# Substitutions in a minibinder against an Mth938-like protein

The target was an Mth938-like domain-containing protein from a Candidatus Acetothermia bacterium, and the binder was a helical protein of 94 residues.

Target sequence: MVSVKVSSYRFGSVRIDGKTYRHDVLLIGDEILHPWERREGHSLHPDDLTWLITREPKTLIVGTGAFGRLRVPEETKAWLTKQGIELIALPTKEAIVEYNRRVAAGERAACGLHLTC

Starting binder: SEAEMARMLLAVASAPAEETDRALREFERRLAQVDLPDAEAFEILDHYSRMARILVDFWQGGLITREQFDRGKQQLKEDTQEAMREWAEKMRRQ

Predicted starting complex, target first:
């Protein structure tokens, strides 16, 4: 299984596999959902993750923005637990480091990256 | 010109916090009226002005601190400089 790594992040943009994305993204393996639009801009809902769940990640790493403003409500945490998915939520720069570390270790990890606040 | 517009956007990022929104509104007005011949340069300037607008709105709404706002502006300044430098390098090769 080949997983692409995130090579760099700037406020509002991220570089993945030689291409620059200027909207939020979901990423697993070599598949990217772009733009990743959420039901609420700064709150993560289970409906926002339908595309990702069908791809069966072991771990979902959520980049909560440069200042951590994307919240993961308790409803969504409970829902992910029911799906058997480990959740890690971190400010986006740190989330990318953790995602890259896990895919380098061979884990089936996914990330959802909020690129602004 | 693209260089003139880039300098204006960098000046927005460098403005005192209390003046950033006013400076950004002036930049937004100028960008809407300017006829830039290179579409990529326009897209770079448009993108980073929209990022600046997000920072200003969040700070004015009390959603980020003054320190986060200042750090975000510095990051936008650096990102804009890098993007315009890369664009200019590409233009010289053509």
């Amino acid at each position: 299984m080949v997983s692409v790594k995130v090579s760099s992040y700037r406020f509002g943009s991220v570089r993945i596999d030689g291409k620059t994305y200027r909207h939020d993204v979901l990423l697993i393996g070599d598949e990217i959902l772009h733009p990743w639009e959420r039901r609420e801009g700064h709150s993560l809902h289970p409906d926002d993750l339908t595309w990702l769940i069908t791809r069966e990640p072991k771990t979902l790493i959520v980049g909560t923005g440069a200042f951590g403003r994307l919240r993961v409500p308790e409803e969504t945490k409970a829902w992910l637990t029911k799906q058997g998915i480990e959740l890690i939520a971190l400010p986006t720069k740190e989330a990318i480091v953790e995602y890259n570390r896990r895919v380098a270790a061979g884990e089936r990890a996914a990330c959802g990256l909020h690129l602004t606040c | 010109s693209e260089a003139e517009m880039a300098r204006m956007l960098l000046a927005v990022a460098s403005a005192p916090a209390e003046e950033t929104d006013r400076a950004l509104r002036e930049f937004e007005r100028r960008l809407a009226q300017v006829d830039l011949p290179d579409a990529e340069a326009f897209e770079i300037l448009d993108h980073y002005s929209r990022m600046a607008r997000i920072l200003v709105d969040f700070w004015q709404g009390g959603l980020i601190t003054r320190e986060q706002f200042d750090r975000g502006k510095q990051q936008l300044k650096e990102d804009t400089q890098e993007a315009m430098r890369e664009w200019a390098e590409k233009m010289r090769r053509q």

The target site comprised strand residues Arg10, Ser13 and Arg15, helical Lys93, and loop residues Phe11, Gly12, Arg22, His42, Phe67, Arg69, Thr116 and Cys117. The binder met it with helix 3, helix 4 and the loop between them. All structures and binding outcomes here were computed, not measured. Each mutant was made from, and compared with, the best design up to that point, called the working design.

## Helix 4 and the target's arginines

Computationally, the binder carrying Gln68→Glu bound favorably compared with the starting design. This helix 4 residue still packed against target Phe67, and its new carboxylate formed a salt bridge with target Arg69. Binder His47 also gained a hydrogen bond to target Arg22. The added polar contacts plausibly helped in this pose, and the mutant became the working design.

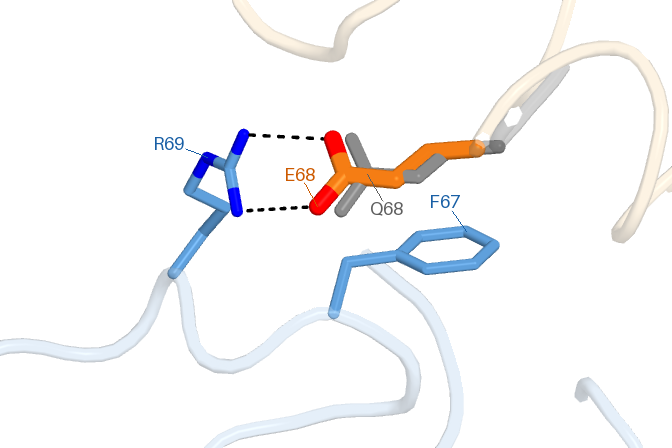
Gln68→Glu beside target Phe67 and Arg69, with the old side chain gray, the new one orange and target residues blue. In every panel, a dashed line is a polar contact in that particular model; some don't hold up in repeat predictions, and the text doesn't count them.

Asp79→Gly, also in helix 4, was predicted to render the binder far more potent. The aspartate had packed against target Arg10 and formed a salt bridge with it, whereas glycine hardly reached it. The pose shifted: binder Gln75 settled against Arg10, and binder His47 traded its hydrogen bond to target Arg22 for one to the backbone of target Gly12. Binder Ile54 and Phe58 lost contact with target Thr116 and His42, respectively. Removing the side chain may have allowed a better overall fit, worth more than the salt bridge. Gly79 was carried forward.

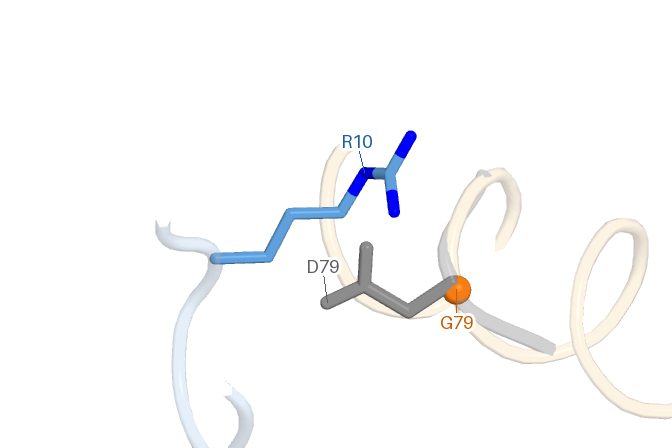
Asp79→Gly near target Arg10, with the old binder laid onto the new pose.

## Helix 3, the loops and neighboring positions

The modelled interface with Asp35→Arg was about as good as that of the working design. Neither side chain at this loop position made a lasting contact with the target, which probably explains why reversing the charge mattered so little. Asp35 stayed.

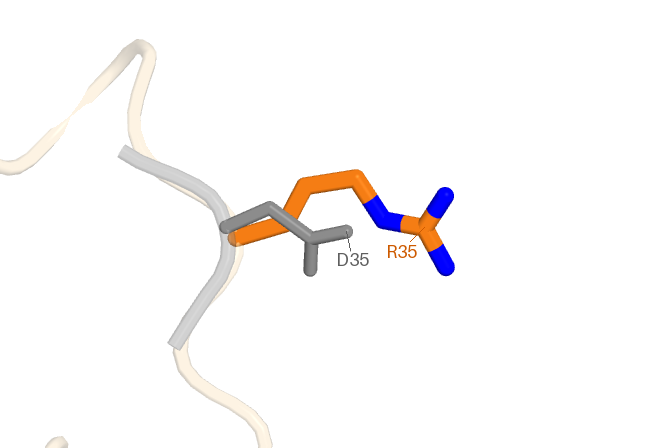
Asp35→Arg, with no target residue close enough to be drawn.

In the predictions, the His47→Thr mutant bound comparably to the working design. Threonine at this helix 3 position still rested against target Arg22 but lost the hydrogen bond to the Gly12 backbone. Nearby, binder Met51 moved from target Phe11 and Thr116 to Arg22, and binder Ile54 from Phe11 to Thr116. Either the hydrogen bond contributed little or the repacking compensated. His47 was retained.

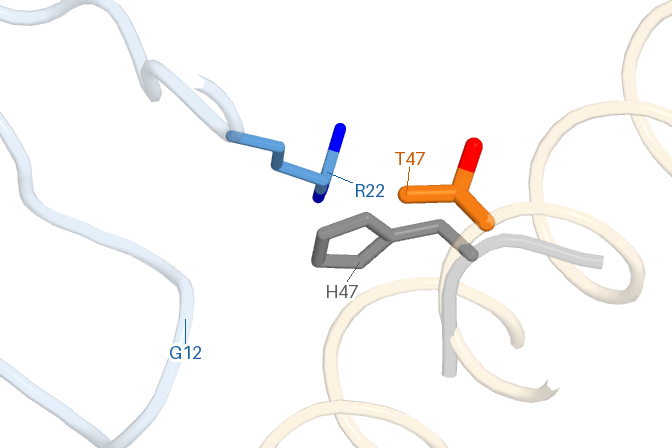
His47→Thr beside target Gly12 and Arg22.

Glu82→His left the binder far less potent in the calculations. From helix 4, the glutamate had formed a salt bridge with target Arg10, while histidine only grazed target Arg10 and Arg15. A largely neutral imidazole is a poor replacement for a carboxylate beside arginines, so the lost charge pairing was the likely cause. Glu82 stayed.

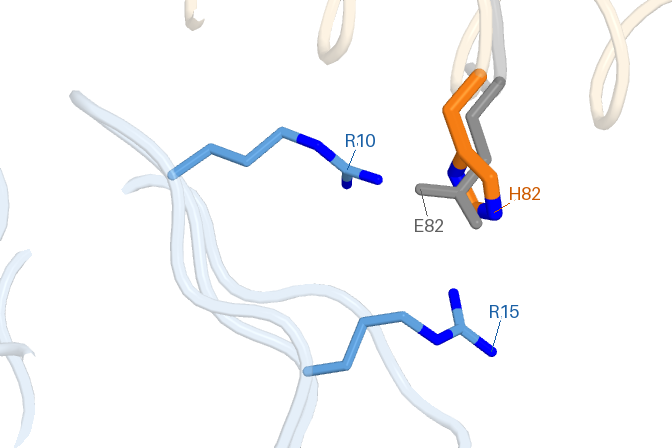
Glu82→His near target Arg10 and Arg15.

With Leu63→Val, the predicted interface was worse than that of the working design. Both side chains, in the loop between helices 3 and 4, made only marginal contact with target Arg69, so the contacts did not explain the loss. Leucine was kept.

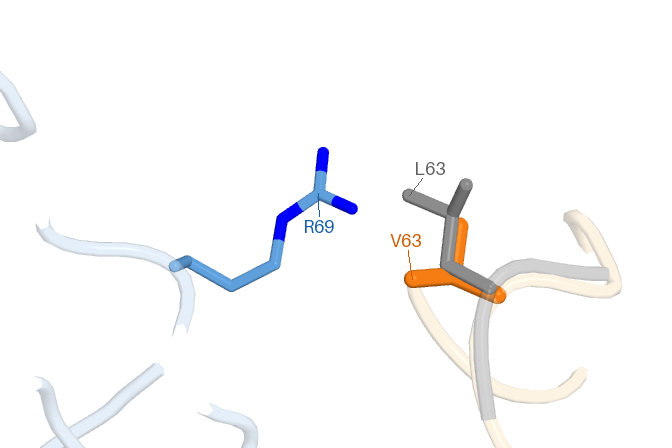
Leu63→Val near target Arg69.

Computationally, the binder carrying Leu55→Phe bound much less favorably than the working design. Leucine in helix 3 had packed against both target Phe11 and Phe67, but phenylalanine reached only Phe11. Binder Phe58 also came away from target Arg69, and binder Gln75 from target Arg10, although binder His47 gained packing against target Gly12. The larger, rigid ring probably fitted this hydrophobic patch poorly and disturbed its neighbors. Leu55 remained.

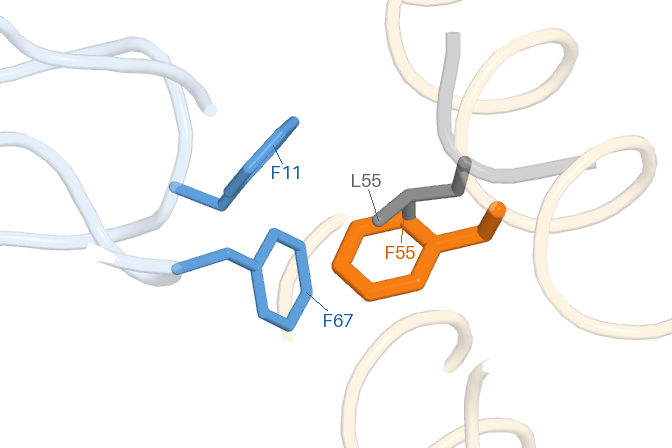
Leu55→Phe beside target Phe11 and Phe67.

## Contacts across both helices

Ile44→Met + Leu63→Glu + Glu78→Asp + Gly79→Ala was predicted to make the binder far less potent. Position 44 in helix 3 remained at the fringe of target Arg22. Binder Glu63 gained a salt bridge with target Arg69, and binder Glu82 gained one with target Arg15. In helix 4, however, the shorter Asp78 lost the salt bridge that Glu78 had made with target Arg10, and Ala79 put a methyl group against that arginine. Disturbance around Arg10 was a plausible cause, but no single substitution could be blamed. None was kept.

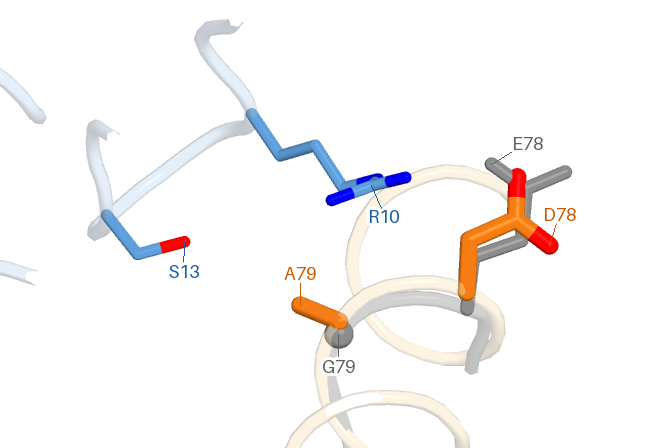
Glu78→Asp and Gly79→Ala near target Arg10 and Ser13.

The computed interface for Glu4→Leu + Phe58→Tyr + Glu68→Gln + Gln75→Glu was better than that of the working design. Position 4 in helix 1 had no persistent target contact before or after. Binder Tyr58 packed against target Arg69 and Cys117, as phenylalanine had. Binder Glu68 had by now lost its salt bridge, and glutamine preserved its packing against target Phe67.

In helix 4, Glu75 kept the glutamine's packing against target Arg10 and its hydrogen bond to the backbone of target Phe11, and added a salt bridge with target Lys93. That bridge was an attractive explanation, though its effect was not isolated. All four substitutions entered the working design.

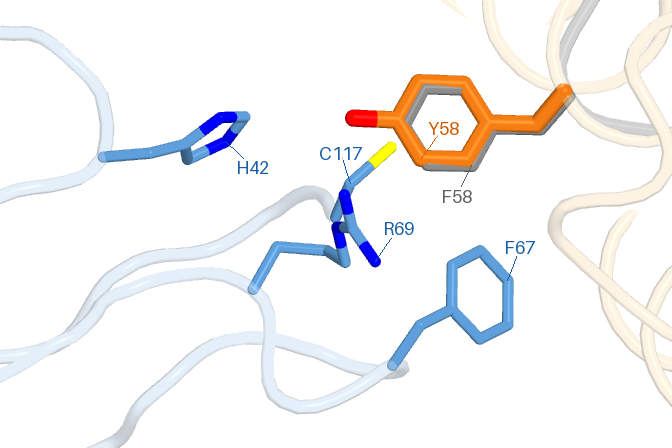
Phe58→Tyr with target His42, Phe67, Arg69 and Cys117.

## Along helix 4 and beyond the site

The Arg71→Glu mutant was modelled as binding comparably to the working design. Arginine in helix 4 had placed a positive charge near target Lys93, and glutamate replaced that apparent repulsion with a salt bridge. Perhaps the pair was too exposed to water to matter, or binder Glu75 already satisfied the lysine. Arg71 stayed.

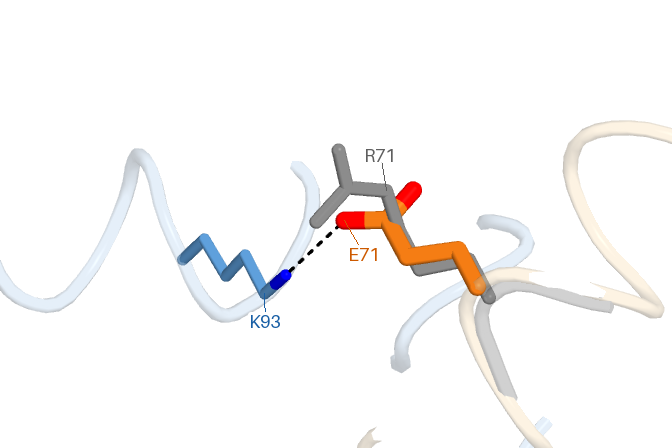
Arg71→Glu beside target Lys93.

Glu86→Asp rendered the binder neither more nor less potent in the predictions. Shortening this helix 4 side chain broke its salt bridge with target Arg15 and left only a glancing contact. That pairing therefore seemed to contribute little, unlike the one between binder Glu82 and target Arg10. Glu86 was retained.

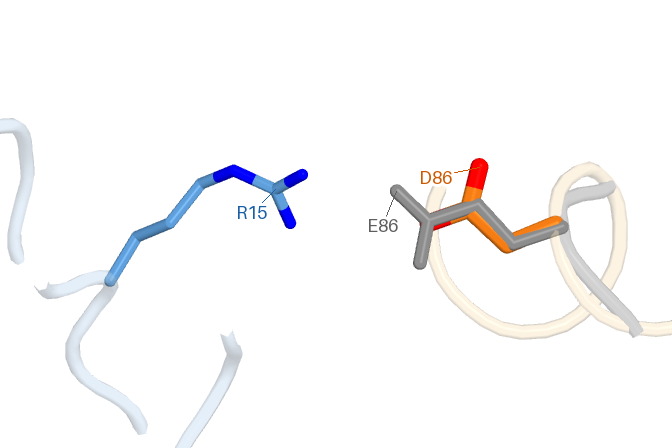
Glu86→Asp near target Arg15.

For Arg71→Gly, the predicted interface was roughly equal to that of the working design. Glycine removed the positive charge near target Lys93 and made no regular target contact, suggesting that the repulsion had cost little. The substitution was not adopted.

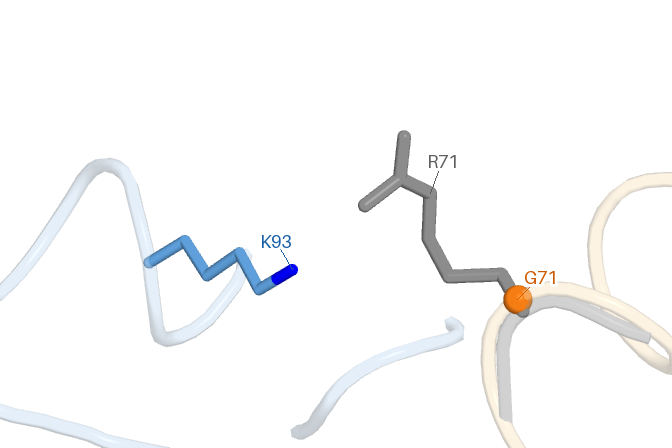
Arg71→Gly near target Lys93.

Computationally, the binder carrying Leu76→Ile bound about as well as the working design. Both isomers packed against target Phe11 from helix 4, so similar hydrophobic bulk appeared sufficient despite the different branching. Leu76 stayed.

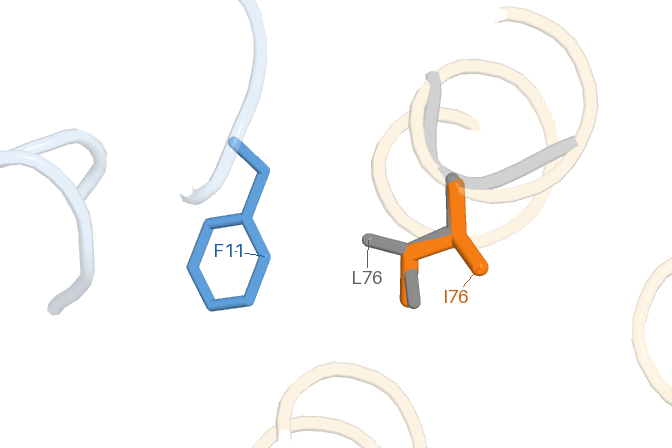
Leu76→Ile beside target Phe11.

Asp21→Asn left the binder's predicted potency essentially unchanged. This helix 2 position had no sustained target contact as either acid or amide, consistent with the lack of effect. Asp21 remained.

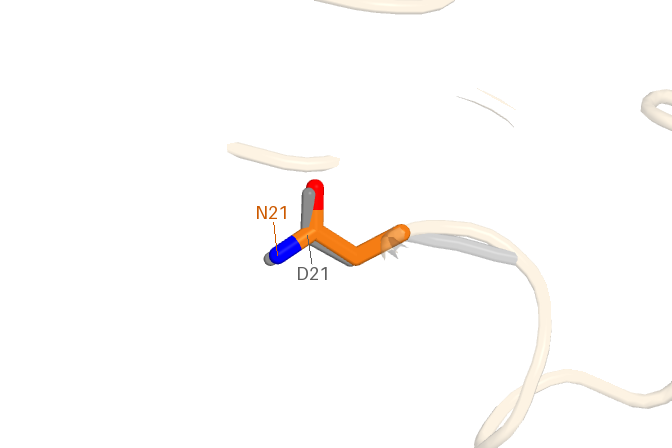
Asp21→Asn, with no target residue near enough to be drawn.

The modelled interface with Gln68→Ile was on a par with that of the working design. Isoleucine packed against target Phe67 as glutamine had, while binder Tyr58 exchanged its contact with target Arg69 for one with Phe67. Polar and nonpolar side chains could apparently both cover this part of the ring. Gln68 was kept.

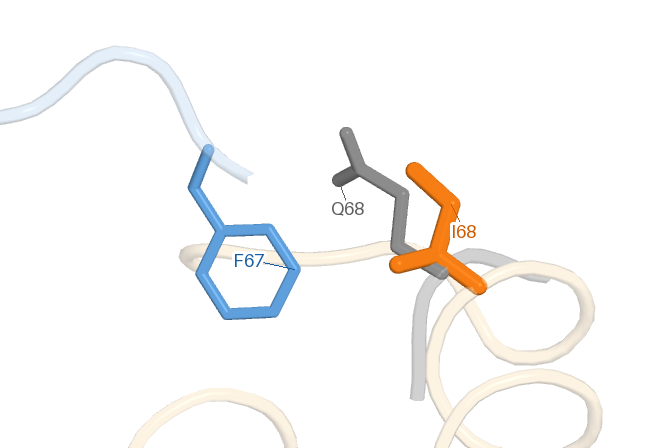
Gln68→Ile beside target Phe67.

In the calculations, the Arg71→His mutant bound much like the working design. Histidine lifted the like-charge pairing with target Lys93 without forming a stable contact of its own. Arginine, glutamate, glycine and histidine had thus all fared alike here, and Arg71 stayed.

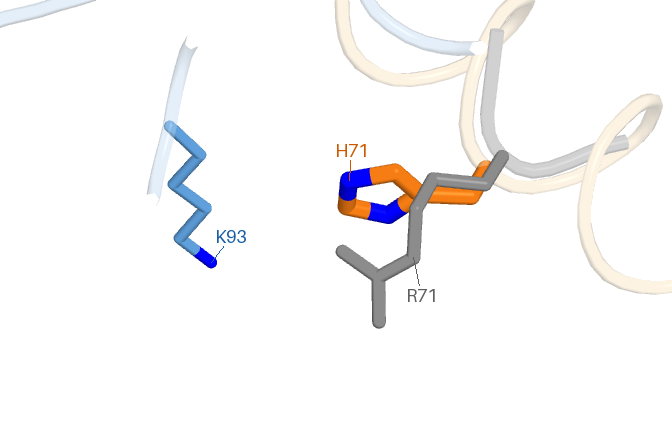
Arg71→His near target Lys93.

## Around target Phe11 and Cys117

Ile54→Met + Glu75→Gly + Leu76→Ala + Glu78→Met was predicted to render the binder less potent. In helix 3, Met54 packed against target Thr116 and Cys117, where isoleucine had only brushed target Phe11 and Cys117. Binder Tyr48 gave up packing against target Arg22 and gained a hydrogen bond to target Ser13.

In helix 4, Gly75 lost the Lys93 salt bridge, the Phe11 backbone hydrogen bond and most contact with Arg10. Ala76 scarcely reached Phe11, and Met78 lay against Arg10 without a salt bridge. Together these losses probably outweighed the gains, and the working design stood.

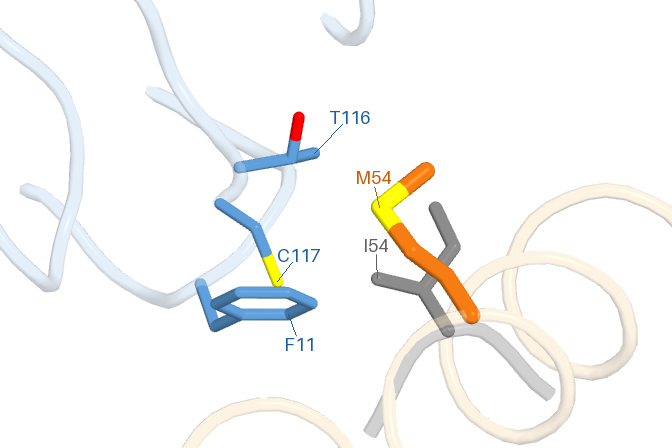
Ile54→Met with target Phe11, Thr116 and Cys117.

The computed interface for Ile54→Leu + Tyr58→Gln + Glu75→Gln + Glu82→Arg was worse than that of the working design. Binder Leu54 gained packing against target Phe11 and Thr116. Binder Gln58 kept contact with target Cys117 but met target Arg69 through a hydrogen bond instead of ring packing. Binder Gln75 lost only the Lys93 salt bridge, while binder Arg82 packed against target Arg15 and put positive charge near both it and Arg10. That charge reversal was a likely contributor, given the His82 result, although the effects could not be separated. None of these substitutions was adopted.

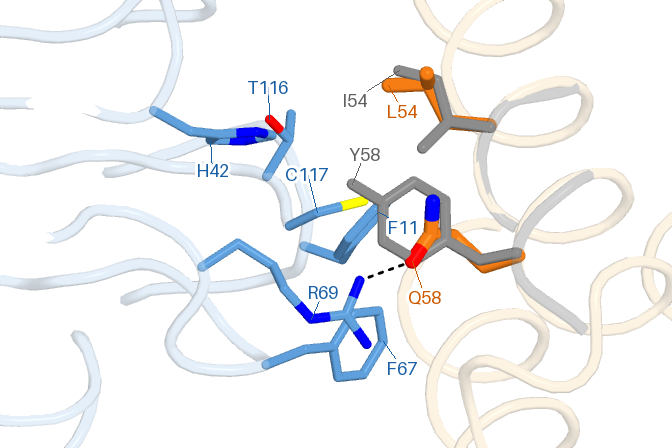
Tyr58→Gln and Ile54→Leu with target Phe11, His42, Phe67, Arg69, Thr116 and Cys117.

## What the target asks of a binder

The best design carried Glu4→Leu + Phe58→Tyr + Gln75→Glu + Asp79→Gly, with position 68 back at its original glutamine. It was predicted to bind far better than the starting design, and its interface was modelled with confidence.

Final binder: SEALMARMLLAVASAPAEETDRALREFERRLAQVDLPDAEAFEILDHYSRMARILVDYWQGGLITREQFDRGKQELKEGTQEAMREWAEKMRRQ

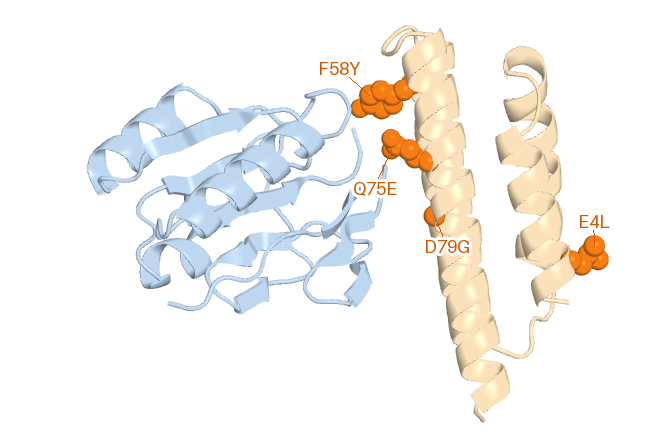
The final complex, with the target pale blue, the binder pale orange and side chains that differ from the start shown as orange spheres.

The predictions favored a hydrophobic center bordered by acids. Binder Met51, Leu55, Ile64 and Leu76 covered target Phe11 and Phe67, with leucine preferred to phenylalanine at 55 and isoleucine tolerated at 76. An aromatic ring at 58 lay against target Arg69 and Cys117, while binder His47 and Tyr48 met target Arg22.

Around target Arg10, the clearest preferences were for glutamate at binder position 82 and glycine over aspartate at 79. Glutamates at 75, which also reached target Lys93, and at 78 were supported only by mutants with several substitutions. Positions 21, 35, 47, 71 and 86 tolerated the replacements tried, as did 68 in the shifted pose.

The changes to avoid, according to the predictions, were removing the acid at 82, putting a ring at 55, restoring aspartate at 79 and shortening Leu63 to valine. Salt bridges were not equally valuable on this basic surface, and the fit of the whole pose appeared to matter more than pairing every charge.